Tuning a nanobody against a DUF1318 domain-containing protein

A methionine, with its long, flexible, nonpolar side chain, marks the site on this DUF1318 domain-containing protein. It lies on a helical surface that mixes hydrophobic, amide and charged residues. All structures and binding effects below are model predictions, so please don't take them for experimental findings.

The target sequence: MGGRLEEIDRLRDSGVVGEGNNGLLLNRSNSLSEEERKLIQNENEDRKIVMKGMAKAIVKINGLPDNESNIKQVMPQAIKQFVSVKREKAKSGWWIQDDDGKWYKK

The starting binder, a 124-residue nanobody: QVQLQQSGGGLVQAGGSLRLSCAASGRTSSILATGWFRQAPGKEREFVGGIIRADGRTTYADSVRGRFTISRDDAKATVYLQMNSLKPEDTAVYYCATLYIVDFTTRISFEIIWGQGTQVTVSS

Backbone model:
Amino acid sequence: MGGRLEEIDRLRDSGVVGEGNNGLLLNRSNSLSEEERKLIQNENEDRKIVMKGMAKAIVKINGLPDNESNIKQVMPQAIKQFVSVKREKAKSGWWIQDDDGKWYKK
Amino acid sequence: QVQLQQSGGGLVQAGGSLRLSCAASGRTSSILATGWFRQAPGKEREFVGGIIRADGRTTYADSVRGRFTISRDDAKATVYLQMNSLKPEDTAVYYCATLYIVDFTTRISFEIIWGQGTQVTVSS
Repeated sequence: MGGRLEEIDRLRDSGVVGEGNNGLLLNRSNSLSEEERKLIQNENEDRKIVMKGMAKAIVKINGLPDNESNIKQVMPQAIKQFVSVKREKAKSGWWIQDDDGKWYKK
Repeated sequence: QVQLQQSGGGLVQAGGSLRLSCAASGRTSSILATGWFRQAPGKEREFVGGIIRADGRTTYADSVRGRFTISRDDAKATVYLQMNSLKPEDTAVYYCATLYIVDFTTRISFEIIWGQGTQVTVSS
């Protein structure tokens, strides 16, 4: 249980992986092992599920019909809020991608 | 976590106006959207209007469009429902509901929390 999160934190501590401006963990170097790459892929699949769920909840609470068109329209807002939370919770020293695609160290 | 406190209801004559407030406290930076709902006696709760935090976009039910306006004060973490040209059929308990991100240890999830409700009565 805690091992996966510890491994992802280690990758973020070292700067190999950073918080992307799209809500996903992004590879900042070419040094990921196959197992590390799969860990990041699994985390990103979970993040995509959460961001889509956030978009669906926004659609629902704002009285919009629950369909793919409305969900797609609010996805940018869901992503922006998800990114905002990840930036806020990032530890000092972790890498964050700004809105222009540039990396900075928190 | 987020807590909500509603205010502003009461009794008003048809054609009158009321302003409802939904004040959030706690981790208000985690709020994504706020919706207003109402429930008249013997009826299902229905959507009234909502606002998305990120861009301030508002939506309204057809029954209130043009009469009700949602606004916000980010500094006070408060969302308002301005109700003008009130009709007897607007009589209901009004609830605000806020969607927010919950920060559990290993995951990000979201919840909806409801205000306590405020009675609005429009006399003919």

Numbering runs sequentially along each chain, with no antibody scheme. At the start, the binder's CDR3 loop lays Leu99, Ile101, Ile108 and Phe110 over a patch that includes target Met54, Ala57, Phe82 and Val85. CDR1 and CDR2 reach target Asn62, Gln77 and Gln81, while framework Phe37 and Phe47 cover target Ile61 through Gly63. Each design is built on the best design so far and compared with it, and only improvements carry forward.

1. The binder bearing p.Ile51Val is predicted to stick about as well as the starting design. This CDR2 position hydrogen-bonds to target Asn62 through its backbone, which valine does too, so the missing carbon probably matters little. Ile51 stays.

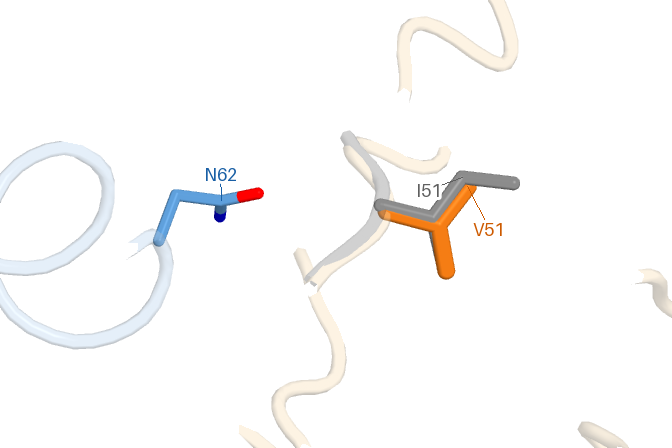
The p.Ile51Val edit beside target Asn62, with the old side chain in gray, the new one in orange and the target in blue. Throughout, dashed lines are the polar contacts of just the one model drawn; the discussion ignores those that don't recur across predictions.

2. Here is the prediction for p.Ile51Gln: binding is about flat. Glutamine only grazes target Asn62, the backbone hydrogen bond is gone, and binder Ala54, Thr59 and Leu99 lose contacts too. The contacts don't explain why this costs so little. Ile51 stays again.

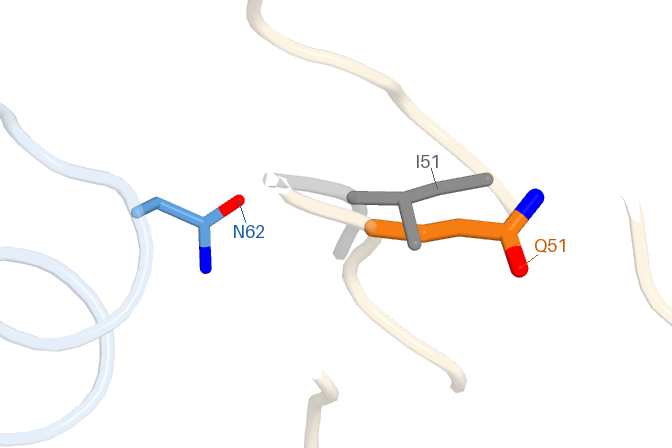
The p.Ile51Gln edit beside target Asn62.

3. Once p.Ser30Tyr + p.Ala54Leu is in the sequence, predicted affinity is higher. In CDR1, Ser30 has no lasting contact, whereas tyrosine rests against target Val85 and hydrogen-bonds to target Glu88. In CDR2, leucine extends alanine's contact with target Gln77 to Lys80 and Gln81. Binder Ser29 and Arg53 also gain hydrogen bonds to target Gln81. Both larger side chains plausibly cover unused helix surface, and they carry forward together.

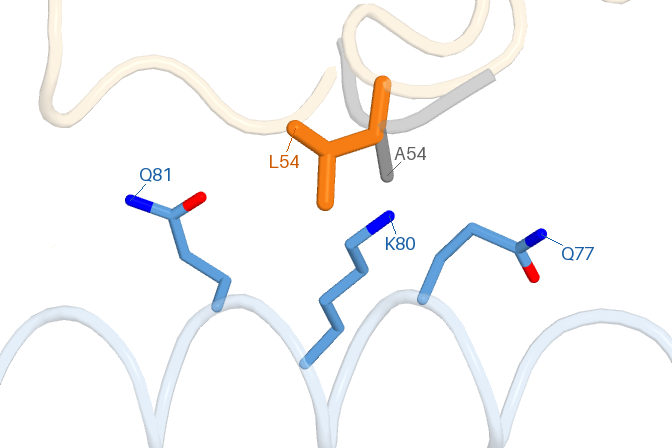
The p.Ala54Leu edit with target Gln77, Lys80 and Gln81.

4. By prediction, p.Asp103Glu + p.Phe110Tyr leaves the binder holding the target more tightly. These conservative CDR3 edits keep their partners: the acid still forms a salt bridge with target Lys89, and the ring still lies over target Gly53, Met54 and Ala57. Binder Arg107 now sits near the like charge of target Arg4, hardly an advantage. The contacts offer no clear reason for the gain, but both edits are kept.

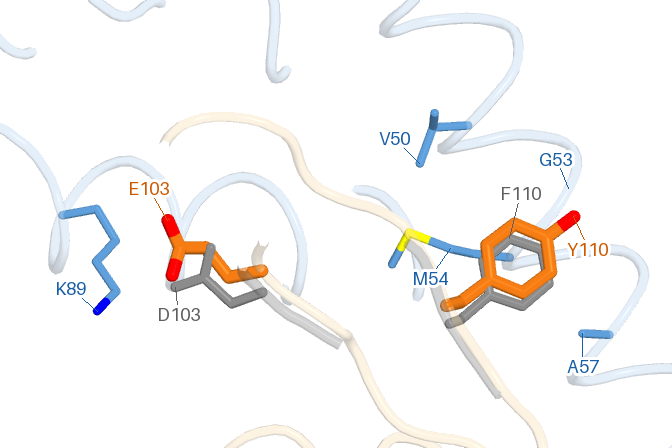
The p.Phe110Tyr + p.Asp103Glu edits with target Gly53, Met54, Ala57 and Lys89.

5. p.Tyr30Phe + p.Thr34Leu + p.Ile52Val + p.Tyr110Asn: a far worse binder in the prediction. No reliable bound arrangement emerges, so only the old contacts can guide us. Asparagine removes the ring covering target Gly53, Met54 and Ala57, a likely cost. The other edits delete a hydroxyl near target Glu88, add bulk near target Ile61 and shorten a side chain touching target Ile58, and any could contribute.

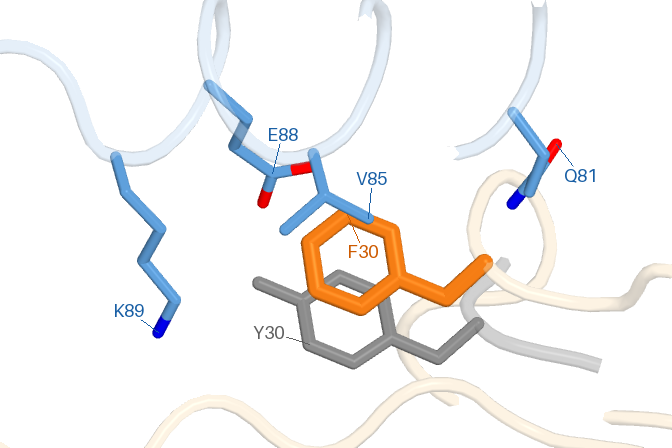
The p.Tyr30Phe edit with target Gln81, Val85, Glu88 and Lys89.

6. With p.Arg107Lys + p.Ser109Ala in place, the target is predicted to be engaged less well than by the best design so far. In CDR3, Arg107 sits near target Arg4 and Ser109 brushes target Val50, while neither replacement holds a steady contact. Binder Leu32 loses target Ile58, but binder Leu99 and Tyr110 gain contacts, so the cause is unclear.

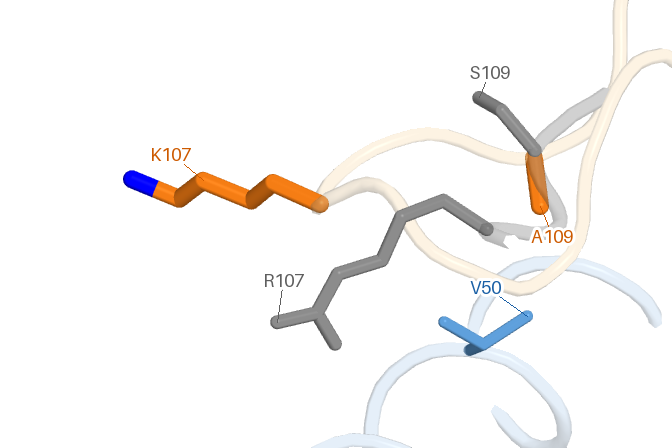
The p.Arg107Lys + p.Ser109Ala edits with target Val50.

7. The binder bearing p.Gly50His + p.Thr106Glu is expected to stick far worse than the best design so far, and it cannot be placed with confidence. Gly50 in CDR2 lies right by target Asn62, where a ring may not fit. Thr106 in CDR3 makes a backbone hydrogen bond to target Lys86, which a new charge could unsettle. Either edit could be responsible.

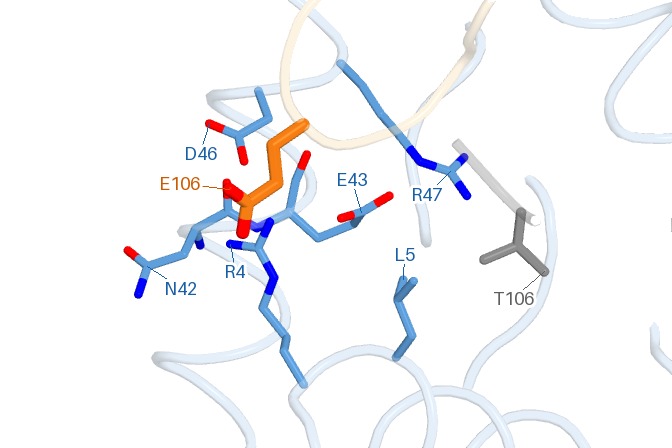
The p.Thr106Glu edit with target Arg4, Leu5, Glu43, Asp46 and Arg47.

8. The computed call for p.Arg27Asp + p.Ile52Val + p.Thr105Tyr + p.Thr106Ile is that binding is down. Asp27 in CDR1 removes a like charge near target Lys89 but forms no salt bridge. Val52 only skims target Ile58, which isoleucine presses against. In CDR3, Tyr105 still just brushes target Leu5, and Ile106 keeps the backbone bond to target Lys86. Binder Tyr30 and Leu54 also lose some packing, so a looser fit may outweigh any relief of repulsion.

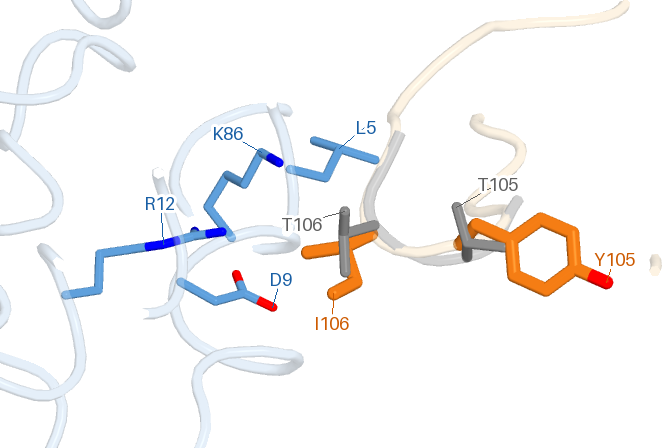
The p.Thr106Ile + p.Thr105Tyr edits with target Leu5, Asp9, Arg12 and Lys86.

9. Once p.Ala33Ser is in the sequence, modelled affinity is higher. Alanine at this CDR1 position makes only glancing contact with target Ile61 and Asn62, whereas serine hydrogen-bonds to that asparagine. As a lone edit, it earns the credit. The likely reason is that a hydroxyl gives the amide a partner while adding very little bulk. Ser33 carries forward.

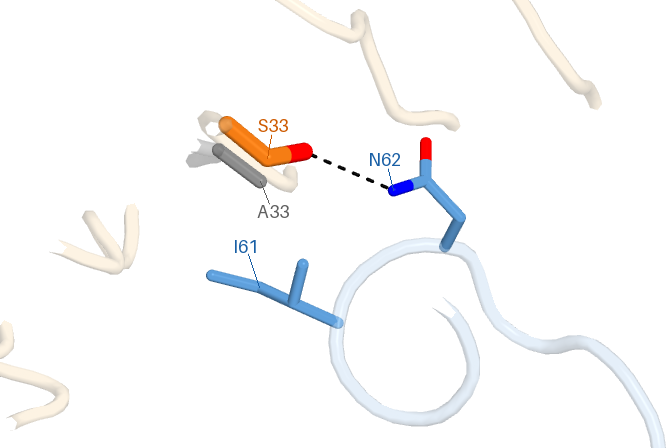
The p.Ala33Ser edit with target Ile61 and Asn62.

10. The pair p.Asp55Arg + p.Arg107Tyr is predicted to leave the binder holding on less tightly. Arg55 in CDR2 touches target Gln77 as aspartate does, despite the reversed charge. Tyr107 finds no steady partner, shedding the repulsion from target Arg4 but also a salt bridge with target Glu43. Binder Tyr30 loses its hydrogen bond to target Glu88. The lost bonds or the charge reversal could be the cost.

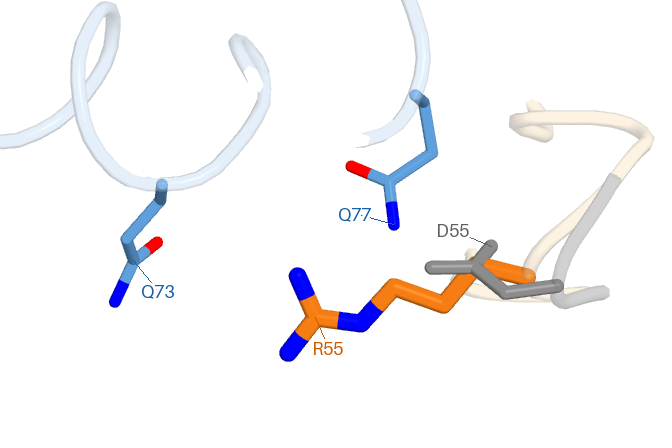
The p.Asp55Arg edit with target Gln73 and Gln77.

11. p.Gly35Tyr + p.Ile108Glu: a far worse predicted binder, with no trustworthy placement on the target. Ile108 in CDR3 nestles against target Phe82, Val85 and Lys86. Despite the lysine, that spot is largely nonpolar, and burying a carboxylate there is probably costly. Tyrosine also brings a large ring to CDR1, where glycine just reaches target Ile61.

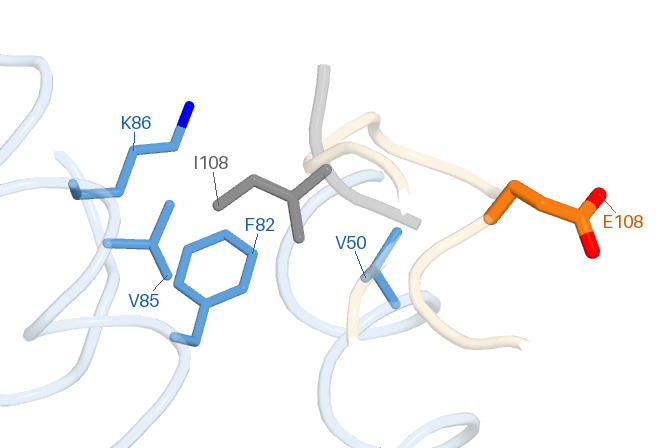
The p.Ile108Glu edit with target Val50, Phe82, Val85 and Lys86.

12. With p.Leu32Val + p.Thr106Gly + p.Arg107Tyr + p.Ser109Asp in place, the model has the target engaged better than by the best design so far. Val32 in CDR1 keeps target Ile58 and Gln81 but lets go of Met54. Gly106 gives up the backbone bond to target Lys86, while Tyr107 and Asp109 lightly touch target Met1 and Val50, respectively. These thinner contacts don't explain the gain. Removing the charge near target Arg4 may help, but the same edit appears in design 10, which fares worse. All four carry forward.

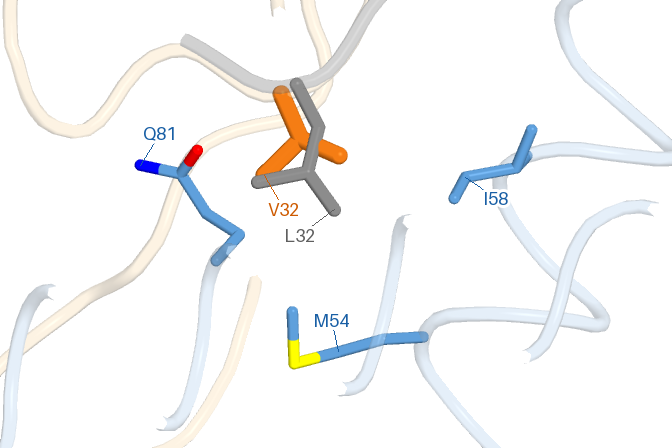
The p.Leu32Val edit with target Met54, Ile58 and Gln81.

13. Here is the prediction for p.Tyr30Asn + p.Gly50Ser + p.Gly106Ser + p.Tyr110Asp: binding is sharply down. The modelled complex is too uncertain to read. Small polar residues replace the rings that cover target Val85 and Met54, and aspartate brings a charge to a nonpolar stretch of helix. Those seem likelier causes than the serines, which replace lightly touching glycines, but nothing separates them.

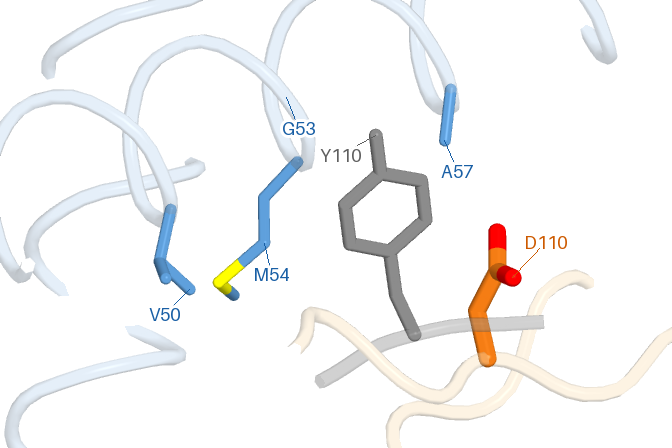
The p.Tyr110Asp edit with target Val50, Gly53, Met54 and Ala57.

14. Once p.Gly50Tyr + p.Ile51Leu + p.Leu99Asn + p.Ile112Thr is in the sequence, expected affinity is far lower, and no dependable binding geometry is found. In CDR3, Leu99 sits against target Ala57 and Ile58, with Ile112 at the edge near target Lys60 and Ile61. Polar replacements probably suit that mostly greasy surface poorly, and Tyr50 may crowd target Asn62.

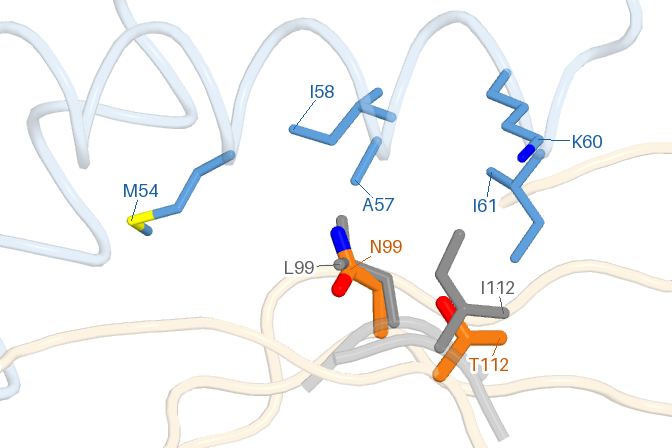
The p.Leu99Asn + p.Ile112Thr edits with target Ala57, Ile58, Lys60 and Ile61.

15. In the model, p.Ile101Phe leaves the binder holding on about as tightly. The ring keeps this CDR3 position's contacts with target Met54, Gln81 and Val85 and adds target Val50 and Phe82. Meanwhile, binder Tyr30 loses its hold on target Glu88, which bonds to binder Ser29 instead. Gains and losses may cancel, so a wider footprint need not mean a better design. Ile101 stays.

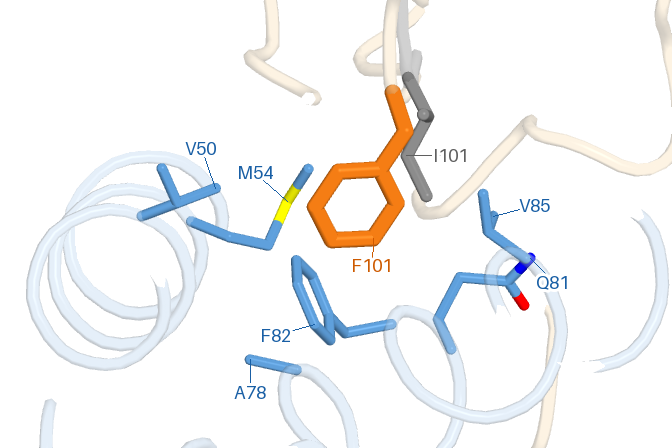
The p.Ile101Phe edit with target Val50, Met54, Gln81, Phe82 and Val85.

16. p.Ser33Lys + p.Arg53Ser + p.Ile101Val + p.Tyr110Gly: a much poorer binder by prediction, with no credible docked position. The first two edits replace residues that hydrogen-bond to target Asn62 and Gln81. The other two shrink the cover over target Met54, with glycine removing a whole ring. Polar and nonpolar contacts probably suffer together.

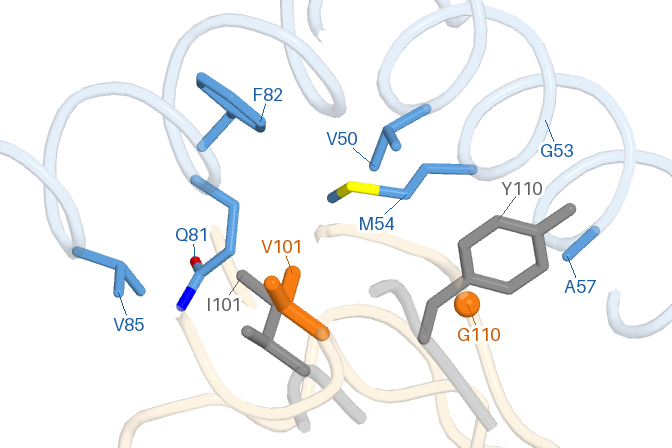
The p.Ile101Val + p.Tyr110Gly edits with target Gly53, Met54, Ala57, Gln81 and Val85.

17. With p.Gly35Tyr + p.Asp109Gly in place, predicted engagement is far worse than for the best design so far. Tyr35 presses on target Ile61, which glycine hardly reaches, while position 109 still just grazes target Val50. The binder shifts: its Ser29 and Tyr30 lose hydrogen bonds to target Gln81 and Glu88 and meet target Lys89 instead. The ring may act as a wedge, though Gly109 could also loosen CDR3.

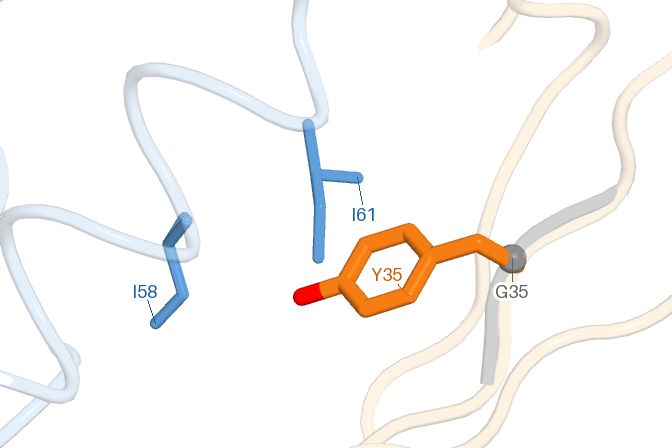
The p.Gly35Tyr edit with target Ile58 and Ile61.

18. The binder bearing p.Tyr30His + p.Leu54Asn + p.Ile101His + p.Tyr110Leu is predicted to stick far worse than the best design so far. His30 loses tyrosine's grip on target Val85 and Glu88, His101 leaves target Met54, and Leu110 keeps that methionine but misses target Gly53 and Ala57. The salt bridge to target Lys89 also goes. Asn54 and His101 make new hydrogen bonds, to the backbone of target Gln77 and to target Gln81, but these apparently cannot repay the losses.

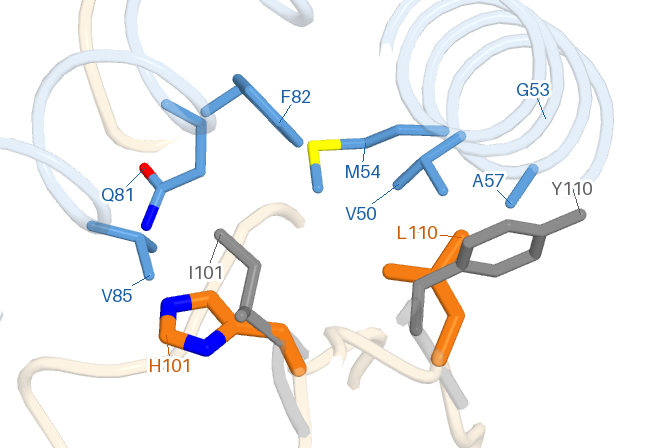
The p.Ile101His + p.Tyr110Leu edits with target Gly53, Met54, Ala57, Gln81 and Val85.

19. The computed call for p.Tyr30Gly + p.Ile108Val is that binding is down. Valine retains isoleucine's contacts with target Phe82, Val85 and Lys86, whereas glycine loses tyrosine's contacts with target Val85 and Glu88. CDR3 picks up contacts elsewhere, but binder Ser29 loses its backbone hydrogen bond and binder Glu103 its salt bridge. The missing tyrosine looks like the larger cost, though neither edit is tested alone.

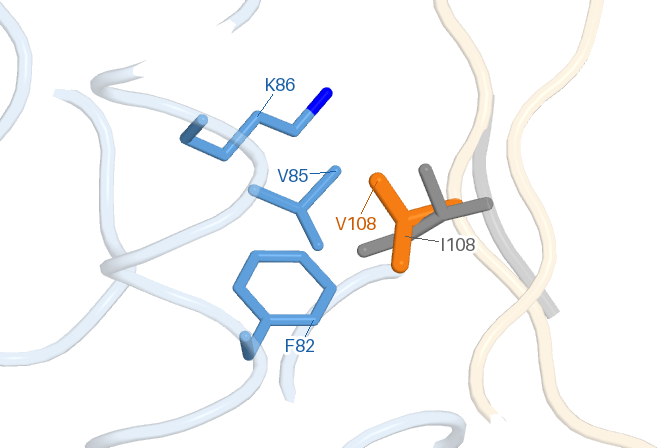
The p.Ile108Val edit with target Phe82, Val85 and Lys86.

The best overall is design 12, which has a confidently modelled interface and is predicted to bind far better than the start. It carries p.Ser30Tyr + p.Leu32Val + p.Ala33Ser + p.Ala54Leu + p.Asp103Glu + p.Thr106Gly + p.Arg107Tyr + p.Ser109Asp + p.Phe110Tyr.

Its sequence: QVQLQQSGGGLVQAGGSLRLSCAASGRTSYIVSTGWFRQAPGKEREFVGGIIRLDGRTTYADSVRGRFTISRDDAKATVYLQMNSLKPEDTAVYYCATLYIVEFTGYIDYEIIWGQGTQVTVSS

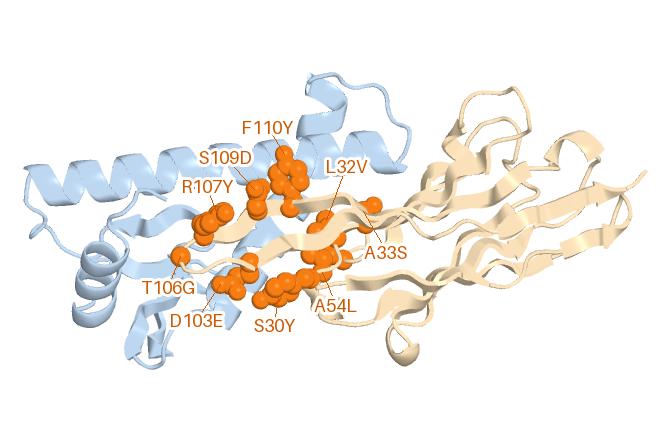
The whole final complex, with the target in pale blue, the binder in pale orange and side chains that differ from the start as orange spheres.

So what does this target want? The predictions favor a hydrophobic CDR3 face over the region around target Met54: leucine at binder position 99, isoleucine or phenylalanine at 101, a branched nonpolar residue at 108 and an aromatic ring at 110. Binder Phe37, Phe47 and Ala97 cover the area around target Ile61, though no edit tests them.

Around that core, they favor binder Tyr30 against target Val85 and Glu88, binder Leu54 against target Lys80 and Gln81, and an acid at binder position 103 facing target Lys89. The clearest single lesson is a small hydrogen-bonding side chain, binder Ser33, beside target Asn62. Binder position 51, which makes its contact through the backbone, tolerates both valine and glutamine.

The predictions argue against bulk at binder Gly35 and Gly50, polar or charged replacements in the hydrophobic core, and removing the ring at binder position 30 or 110. Those warnings all come from combined edits, so treat them as patterns whose individual causes remain inferred.